# Shaping a nanobody against a nucleoid-associated protein

The nucleoid-associated protein DN745_01945 of *Bradymonas sediminis* poses a mixed chemical problem. Its helices intersperse hydrophobic side chains with glutamines and charged residues, and its tail is glycine-rich and greasy. A binder must cover nonpolar surface without stranding polar groups away from water.

Target sequence: MKGGFNNIVRQAQQMQSKIGKVQEEMADKKIEASTGGGVVTAVVTGDQKLVEIKISPDVVDPNDVEVLEEMILGAVNQAMKLAGDMMNEEVEKITGGMSIPGLF

Starting nanobody: EVQLVESGGGLVRAGGSLRLSCAASLRTFFFLKRGDGWFRQDPGKEREFVAAISWEGGSTSYPDSVKGRFTISKDNARNAVYLQMNNLKPEDTAVYYCAVILVFPRVKVPLFYWGQGTQVTVSS

Predicted complex (target, then binder):
Amino acid sequence: MKGGFNNIVRQAQQMQSKIGKVQEEMADKKIEASTGGGVVTAVVTGDQKLVEIKISPDVVDPNDVEVLEEMILGAVNQAMKLAGDMMNEEVEKITGGMSIPGLF
Amino acid sequence: EVQLVESGGGLVRAGGSLRLSCAASLRTFFFLKRGDGWFRQDPGKEREFVAAISWEGGSTSYPDSVKGRFTISKDNARNAVYLQMNNLKPEDTAVYYCAVILVFPRVKVPLFYWGQGTQVTVSS
């Protein structure tokens, strides 16, 4: 007799190839976000690999790197969030929900 | 890519103990939630759920057949998952598979990645 986890495993395997193709397509997309009105821009792939950081020379001050660090973190975190949201939206187009007892 | 390597299987007498280990290699995915688990399989049968643990919260789940005897644990720094199996019975004989379970949180669809399996044999 099949348990609830066994049924979830079978269903997930049927969909895993389709989701894998979405992840591959998203890896080719670029998403960017900026802080400081555009003086720091981070660019990530749709599957959340950081590929570029653009920094205006106007914010580079060797005597105060903390502001630059905060701007970089902000731009990267926002770009990562946008990419993650887009990935979830694309996967939603493929799927019906399933639950894993006791995990999430 | 996800790679999983199990170890710790072997032959043990009924009433004995074994500790299985699973070393995982995968990158972090911020858009996914992670869990890890152990499944087992007899020849000609489907894989049977044995234990699962959530990666963030450490919440665990077990079927009644092993509850109180088996304990799943994790080491986030080593990217490893363990199964402590106590009071083993002949019916626990199976190939045990480590699994990484990645879940898209909004749609709750799991992706399963499996190890090669490790044999556990419990003699009467």

All structures and effects on binding are computed, not measured, and reflect how a structure prediction model rates the interface. Numbering is sequential along each chain, without an antibody scheme. Each round mutates the parent sequence, the best design so far. Residues belong to the nanobody unless identified as the target's.

## Round 1: F31→Y and K108→G

These mutations alter the binding loops CDR1 and CDR3. The starting design has no reliable placement on the target, so the old contacts are unknown. The variant is superior by the score, and both mutations are kept. Y31 hydrogen-bonds to target Q23, lies against target D47, Q48 and M87, and makes a backbone hydrogen bond to that Q48. G108 only grazes target M98, S99 and I100. Either the added hydroxyl or glycine's flexibility could be responsible.

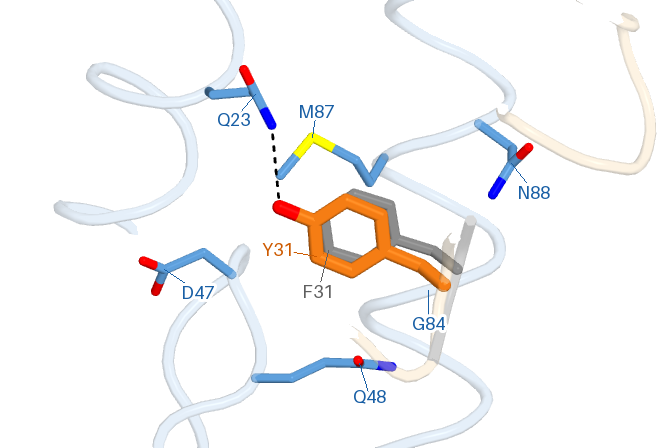
F31→Y, with the old side chain gray, the new one orange and target residues, including Q23, D47, Q48 and M87, blue. In every panel, a dashed line is a polar contact in that particular model; only those that persist from model to model count as bonds in the text.

## Round 2: P105→E

P105 in CDR3 sits at the edge of contact with target N88. Glutamate proves superior by the score and joins the parent sequence. It is equally peripheral, but F29 now meets target D47, Y31 meets target G84, and R106 gains a backbone hydrogen bond to target N88, while Y31 loses its own to target Q48. Removing proline's constraint may let the loop settle differently.

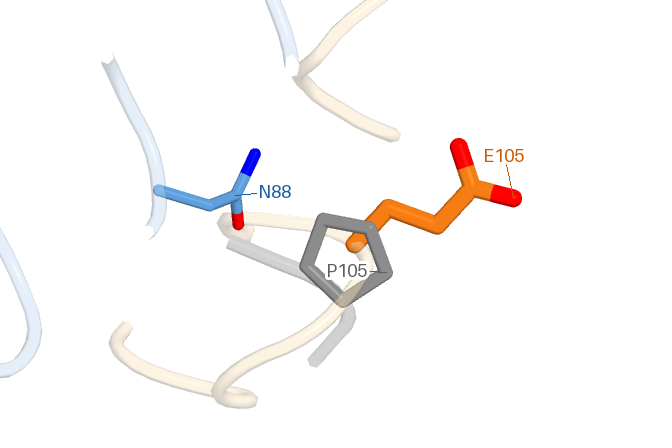
P105→E beside target N88.

## Round 3: R34→Y

R34 in CDR1 brushes target F104. By the score, tyrosine is far inferior, and the variant cannot be placed with confidence. So light a contact does not explain the loss; arginine may instead support the loop's shape.

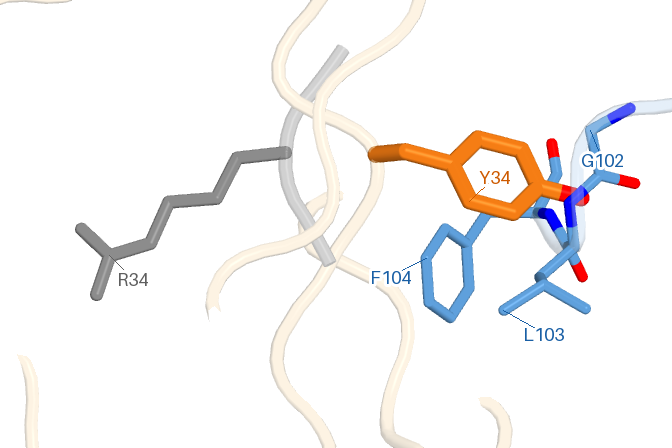
R34→Y, laid onto the parent's pose, near target G102, L103 and F104.

## Round 4: I101→Y

I101 in CDR3 rests against target F104. This variant is far inferior by the score and has no dependable binding geometry. A longer, polar-tipped ring may not fit the space that isoleucine fills.

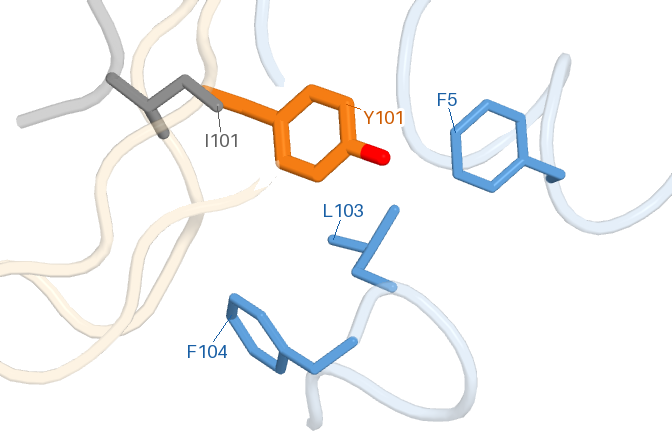
I101→Y with target F5, L103 and F104.

## Round 5: F30→T and V107→T

F30 in CDR1 contacts target Q48 and makes a backbone hydrogen bond to it, while V107 in CDR3 lies against target E92. The score rates the pair superior, and both carry forward. The threonines preserve these contacts and T30 adds a hydrogen bond to target Q48, although V109 leaves target V91. Small hydroxyl-bearing side chains plausibly suit these polar neighbours, but their contributions cannot be separated.

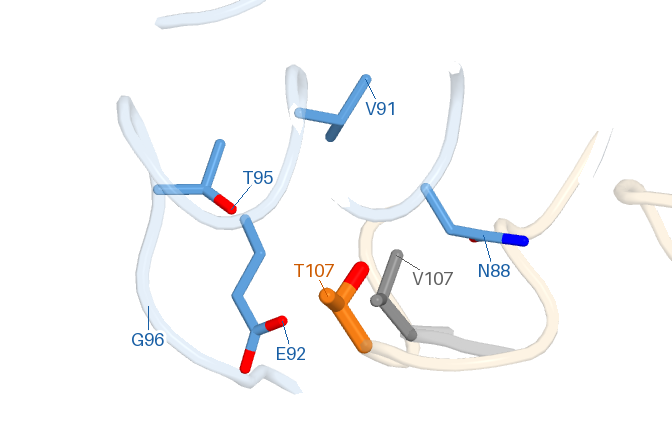
V107→T among target N88, V91, E92 and T95.

## Round 6: E56→D and S59→R

In CDR2, E56 has no persistent target contact and S59 skims target G102 and L103. The result is inferior by the score and is set aside. D56 remains unengaged, R59 grazes target F104, and T30 loses its packing against target Q48, suggesting an indirect effect.

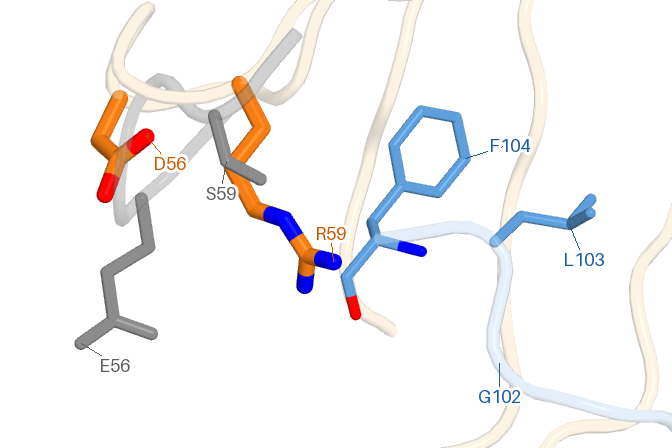
S59→R and E56→D with target G102, L103 and F104.

## Round 7: T30→R, L111→A and F112→W

T30 hydrogen-bonds to target Q48. In CDR3, L111 covers target Q16 and I19, while F112 sits on target I8, V9 and A12 with a backbone hydrogen bond to target Q16. The combination scores as far inferior, leaving no credible pose. Lost hydrophobic contact at 111 or crowding at 30 or 112 could each contribute.

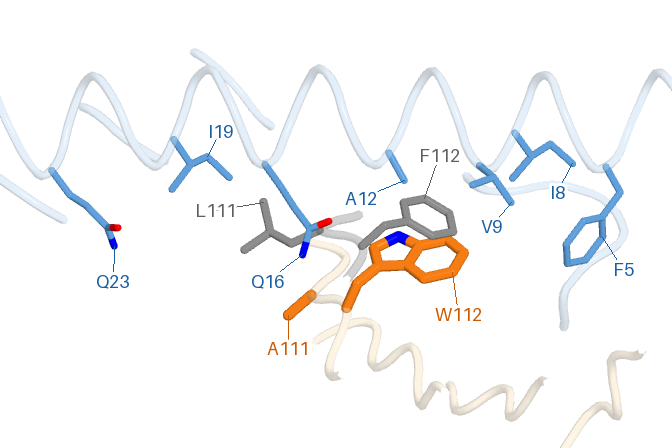
F112→W and L111→A near target I8, V9, A12, Q16 and I19.

## Round 8: R34→Y

This mutation recurs in the current parent sequence, where R34 still only skirts target F104. Again it is far inferior by the score, with no reliable placement. The intolerance apparently persists with threonines at 30 and 107.

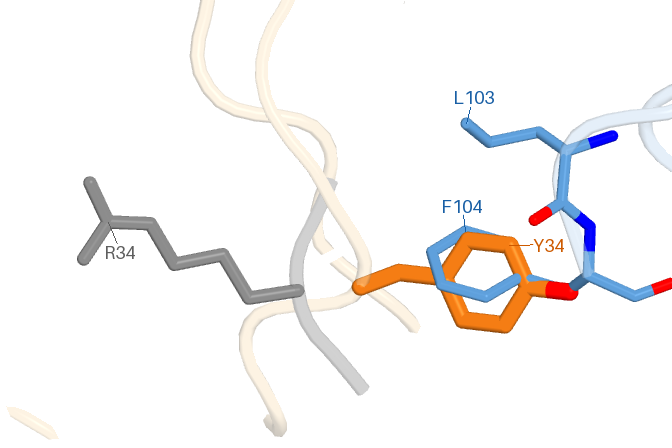
R34→Y, superimposed on the parent's pose, beside target L103 and F104.

## Round 9: Y31→R, F104→S and Y113→R

Y31 lies against target Q48, G84 and M87. The nanobody's own F104, in CDR3, contacts target I19 and V91, and Y113 brushes target Q16 and Q23. The score places this variant far below the parent sequence, and its pose is uncertain. Replacing these rings with polar groups probably strips away hydrophobic packing, though no single mutation can be blamed.

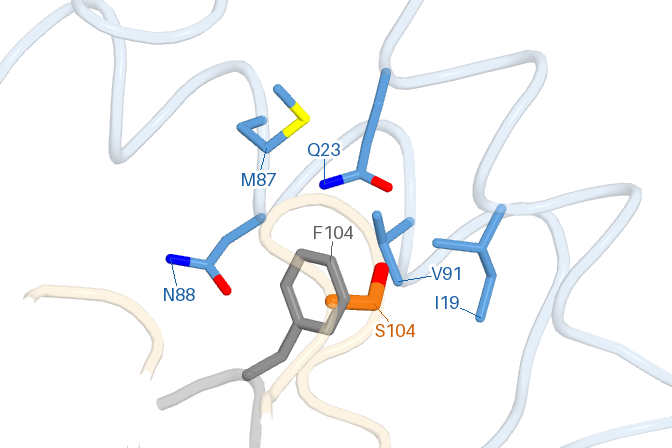
Nanobody F104→S, laid onto the parent's pose, near target I19, Q23, M87 and V91.

## Round 10: S59→R and L102→Q

S59 lightly touches target G102 and L103, whereas L102 in CDR3 has no lasting target partner. The score is essentially unchanged, so the parent sequence stands. R59 hydrogen-bonds to the backbone of target L103, and Q102 stays unengaged. The new bond may merely replace one with water.

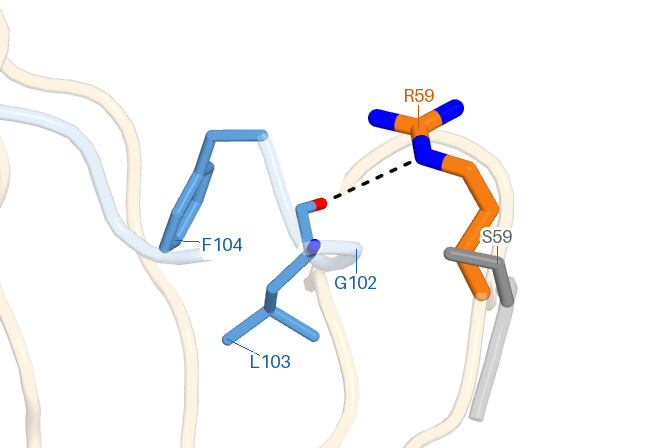
S59→R alongside target G102, L103 and F104.

## Round 11: R27→Y and S61→E

R27 in CDR1 forms a salt bridge with target D47 and hydrogen-bonds to the backbone of target D47 and Q48; S61 in CDR2 makes no consistent contact. This pair is inferior by the score. Y27 disengages, E61 grazes target F5, and T30 loses its packing on target Q48, although F49 gains a backbone hydrogen bond to target N6. Losing arginine's charge pairing is a likely, though unisolated, cause.

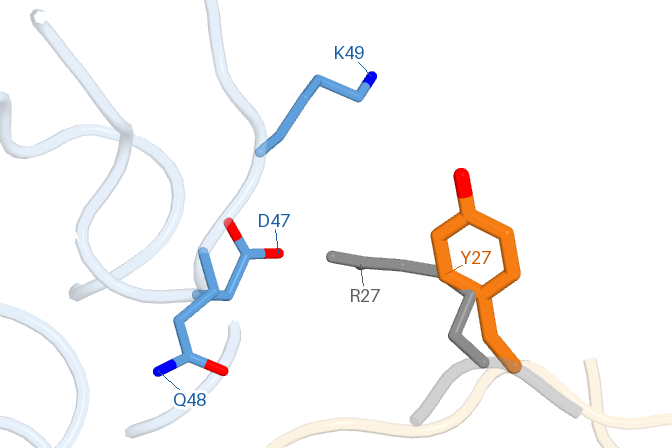
R27→Y near target D47, Q48 and K49.

## Round 12: T28→I and E56→D

Neither T28 in CDR1 nor E56 steadily engages the target. Their joint replacement is far inferior by the score. The new residues are also unengaged, and T30 no longer packs against target Q48. The contacts do not account for so large a decline.

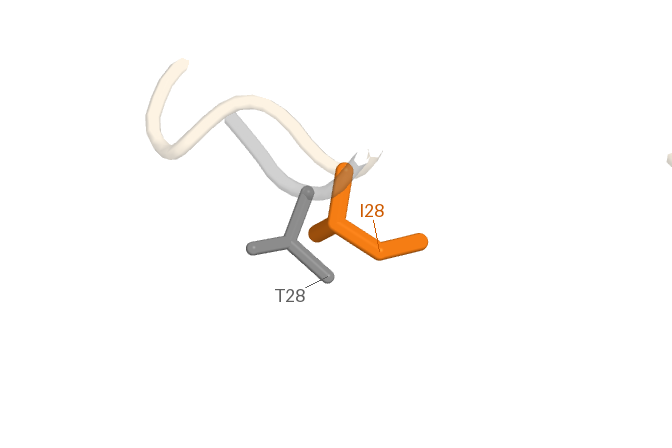
T28→I, with no target residue near enough to draw.

## Round 13: G35→F

G35 in CDR1 makes marginal contact with target F104. Phenylalanine comes out far inferior by the score. The ring does pack against target F104, but R27 loses its hydrogen bond to the backbone of target Q48. Glycine may permit a loop conformation that a bulky residue disturbs, outweighing the added contact.

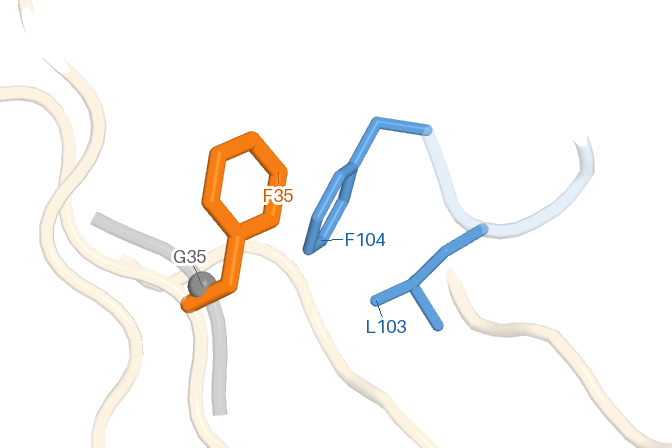
G35→F next to target L103 and F104.

## Round 14: Y31→F, S54→D and L111→Y

Y31 contacts target Q48, G84 and M87, S54 in CDR2 meets target F104, and L111 covers target Q16 and I19. Together the mutations are far inferior by the score and yield no trustworthy pose. A missing hydroxyl, a charge beside the greasy tail and excess bulk at 111 are all possible causes.

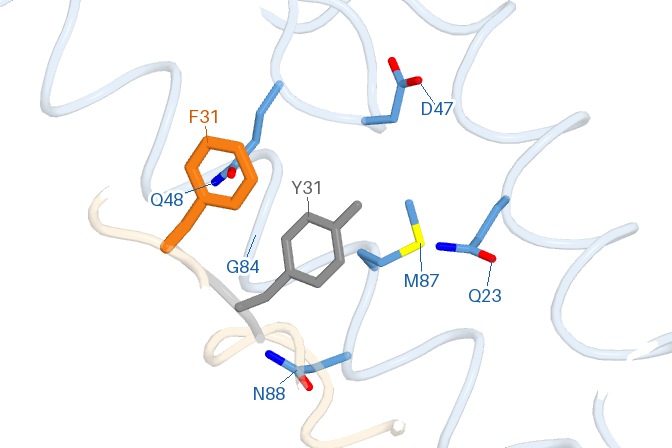
Y31→F, overlaid on the parent's pose, with target Q23, Q48, G84 and M87.

## Round 15: R106→P and F112→I

R106 in CDR3 lies along target N88 and pairs with target E92. F112 covers target I8, V9 and A12, with a backbone hydrogen bond to target Q16. The variant rates as far inferior. P106 disengages, I112 retains only target V9, and framework E46 loses its salt bridge to target R10. New packing of I101 on target F5 and I8, and V109 on target I19, suggests a rearrangement that fails to compensate.

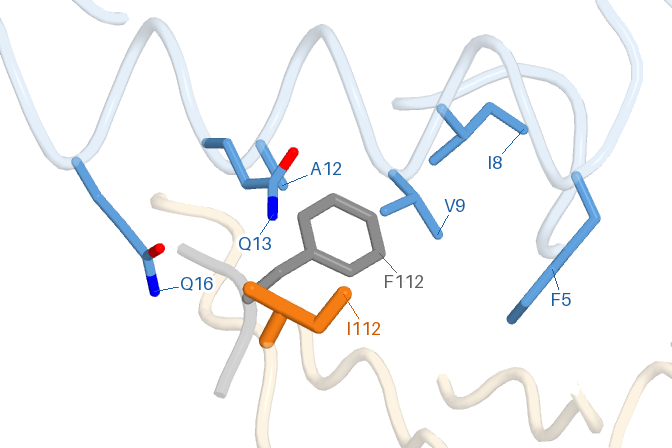
F112→I among target I8, V9, A12 and Q16.

## Round 16: L32→R, S59→R and T107→S

L32 in CDR1 has no stable contact, S59 skims target G102 and L103, and T107 rests on target E92. By the score, the set is inferior. R32 brushes target Q23, and S107 only grazes target V91, T95, M98 and I100. R59 bonds to the backbone of target L103 and E105 gains a backbone hydrogen bond to target N88, but T30 loses its packing on target Q48. Looser packing may outweigh the new bonds.

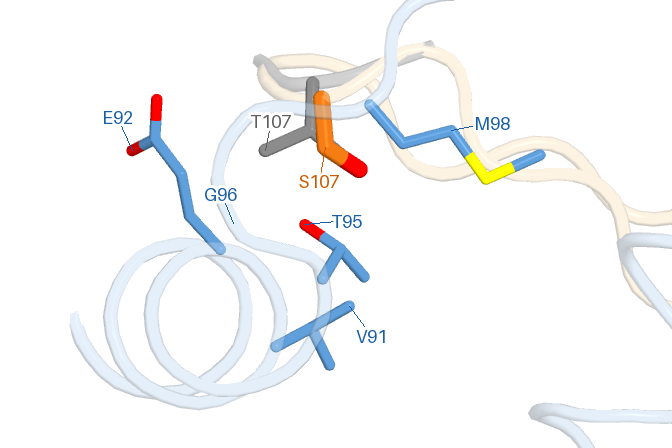
T107→S near target V91, E92, T95 and M98.

## Round 17: S59→R

S59, at the fringe of target G102 and L103, now changes alone. The variant scores about level with the parent sequence and is not kept. R59 merely brushes target F104. This tolerance suggests that the accompanying mutations account for the declines in rounds 6 and 16.

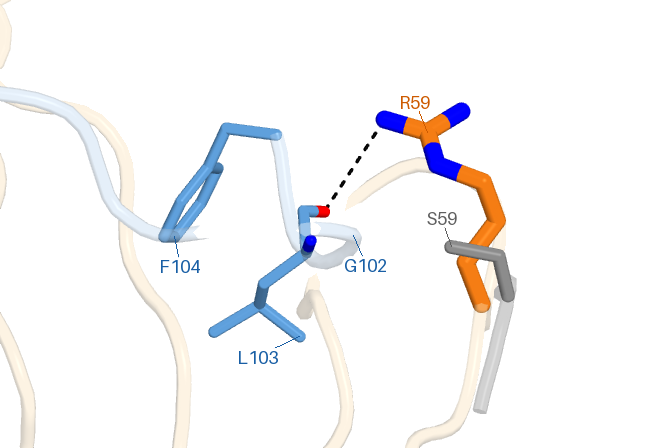
S59→R with target G102, L103 and F104.

## Round 18: S54→N, S59→R and L102→Q

S54 contacts target F104, S59 skims target G102 and L103, and L102 is unengaged. This combination is superior by the score, and all three mutations are adopted. N54 hydrogen-bonds to the backbone of target L103 and packs against target L103 and F104; R59 stays peripheral and Q102 unengaged. Because the other two mutations together are neutral in round 10, the gain points to N54 in this background. Its longer, neutral amide probably reaches backbone that serine cannot.

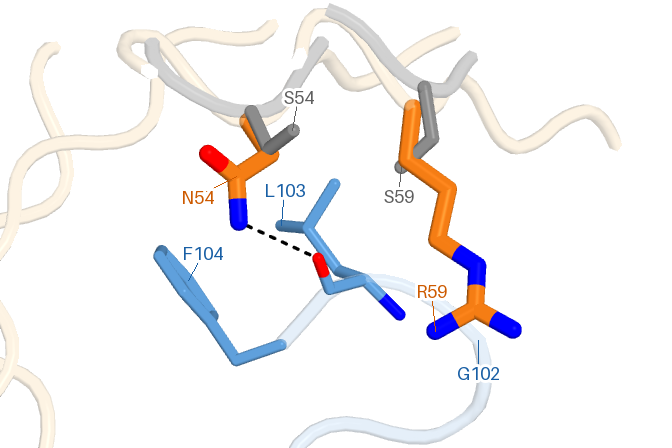
S54→N and S59→R beside target G102, L103 and F104.

## The resulting design

The round 18 variant is the best overall, far superior to the start by the score, and its interface is confidently predicted. It carries F30→T, F31→Y, S54→N, S59→R, L102→Q, P105→E, V107→T and K108→G.

Final sequence: EVQLVESGGGLVRAGGSLRLSCAASLRTFTYLKRGDGWFRQDPGKEREFVAAINWEGGRTSYPDSVKGRFTISKDNARNAVYLQMNNLKPEDTAVYYCAVIQVFERTGVPLFYWGQGTQVTVSS

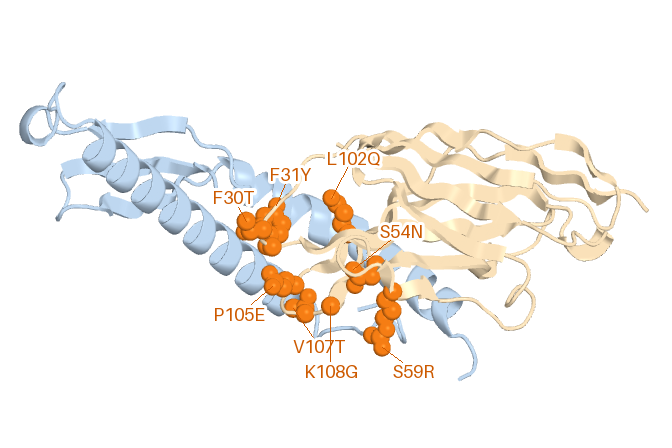
The final complex, with the target pale blue, the nanobody pale orange and its mutated side chains as orange spheres.

## What this target wants from a binder

The predictions favor a hydrophobic CDR3 spread across the helices: F104 on target I19, Q23 and V91, L111 on target Q16 and I19, and F112 on target V9 and A12. V109 and P110 cover the region around target M98, while framework F39, F49 and W114 add aromatic packing around target F5 and V9.

Around this core, they favor matched polar groups. The target's D47–Q48 loop takes arginine at 27, threonine at 30 and tyrosine at 31. E46 pairs with target R10, and R106 now pairs with target D85. T107 lies on target E92 and bonds backbone to backbone with target M98. The target's tail suits a neutral amide at 54.

The predictions disfavor the aromatic replacements tried at 34, 35 and 101, and combinations that remove the arginines at 27 or 106 or resize the hydrophobic residues at 104, 111 and 112. They also argue for caution at positions without steady contact, such as 28 and 56, where mutations can still lower predicted binding.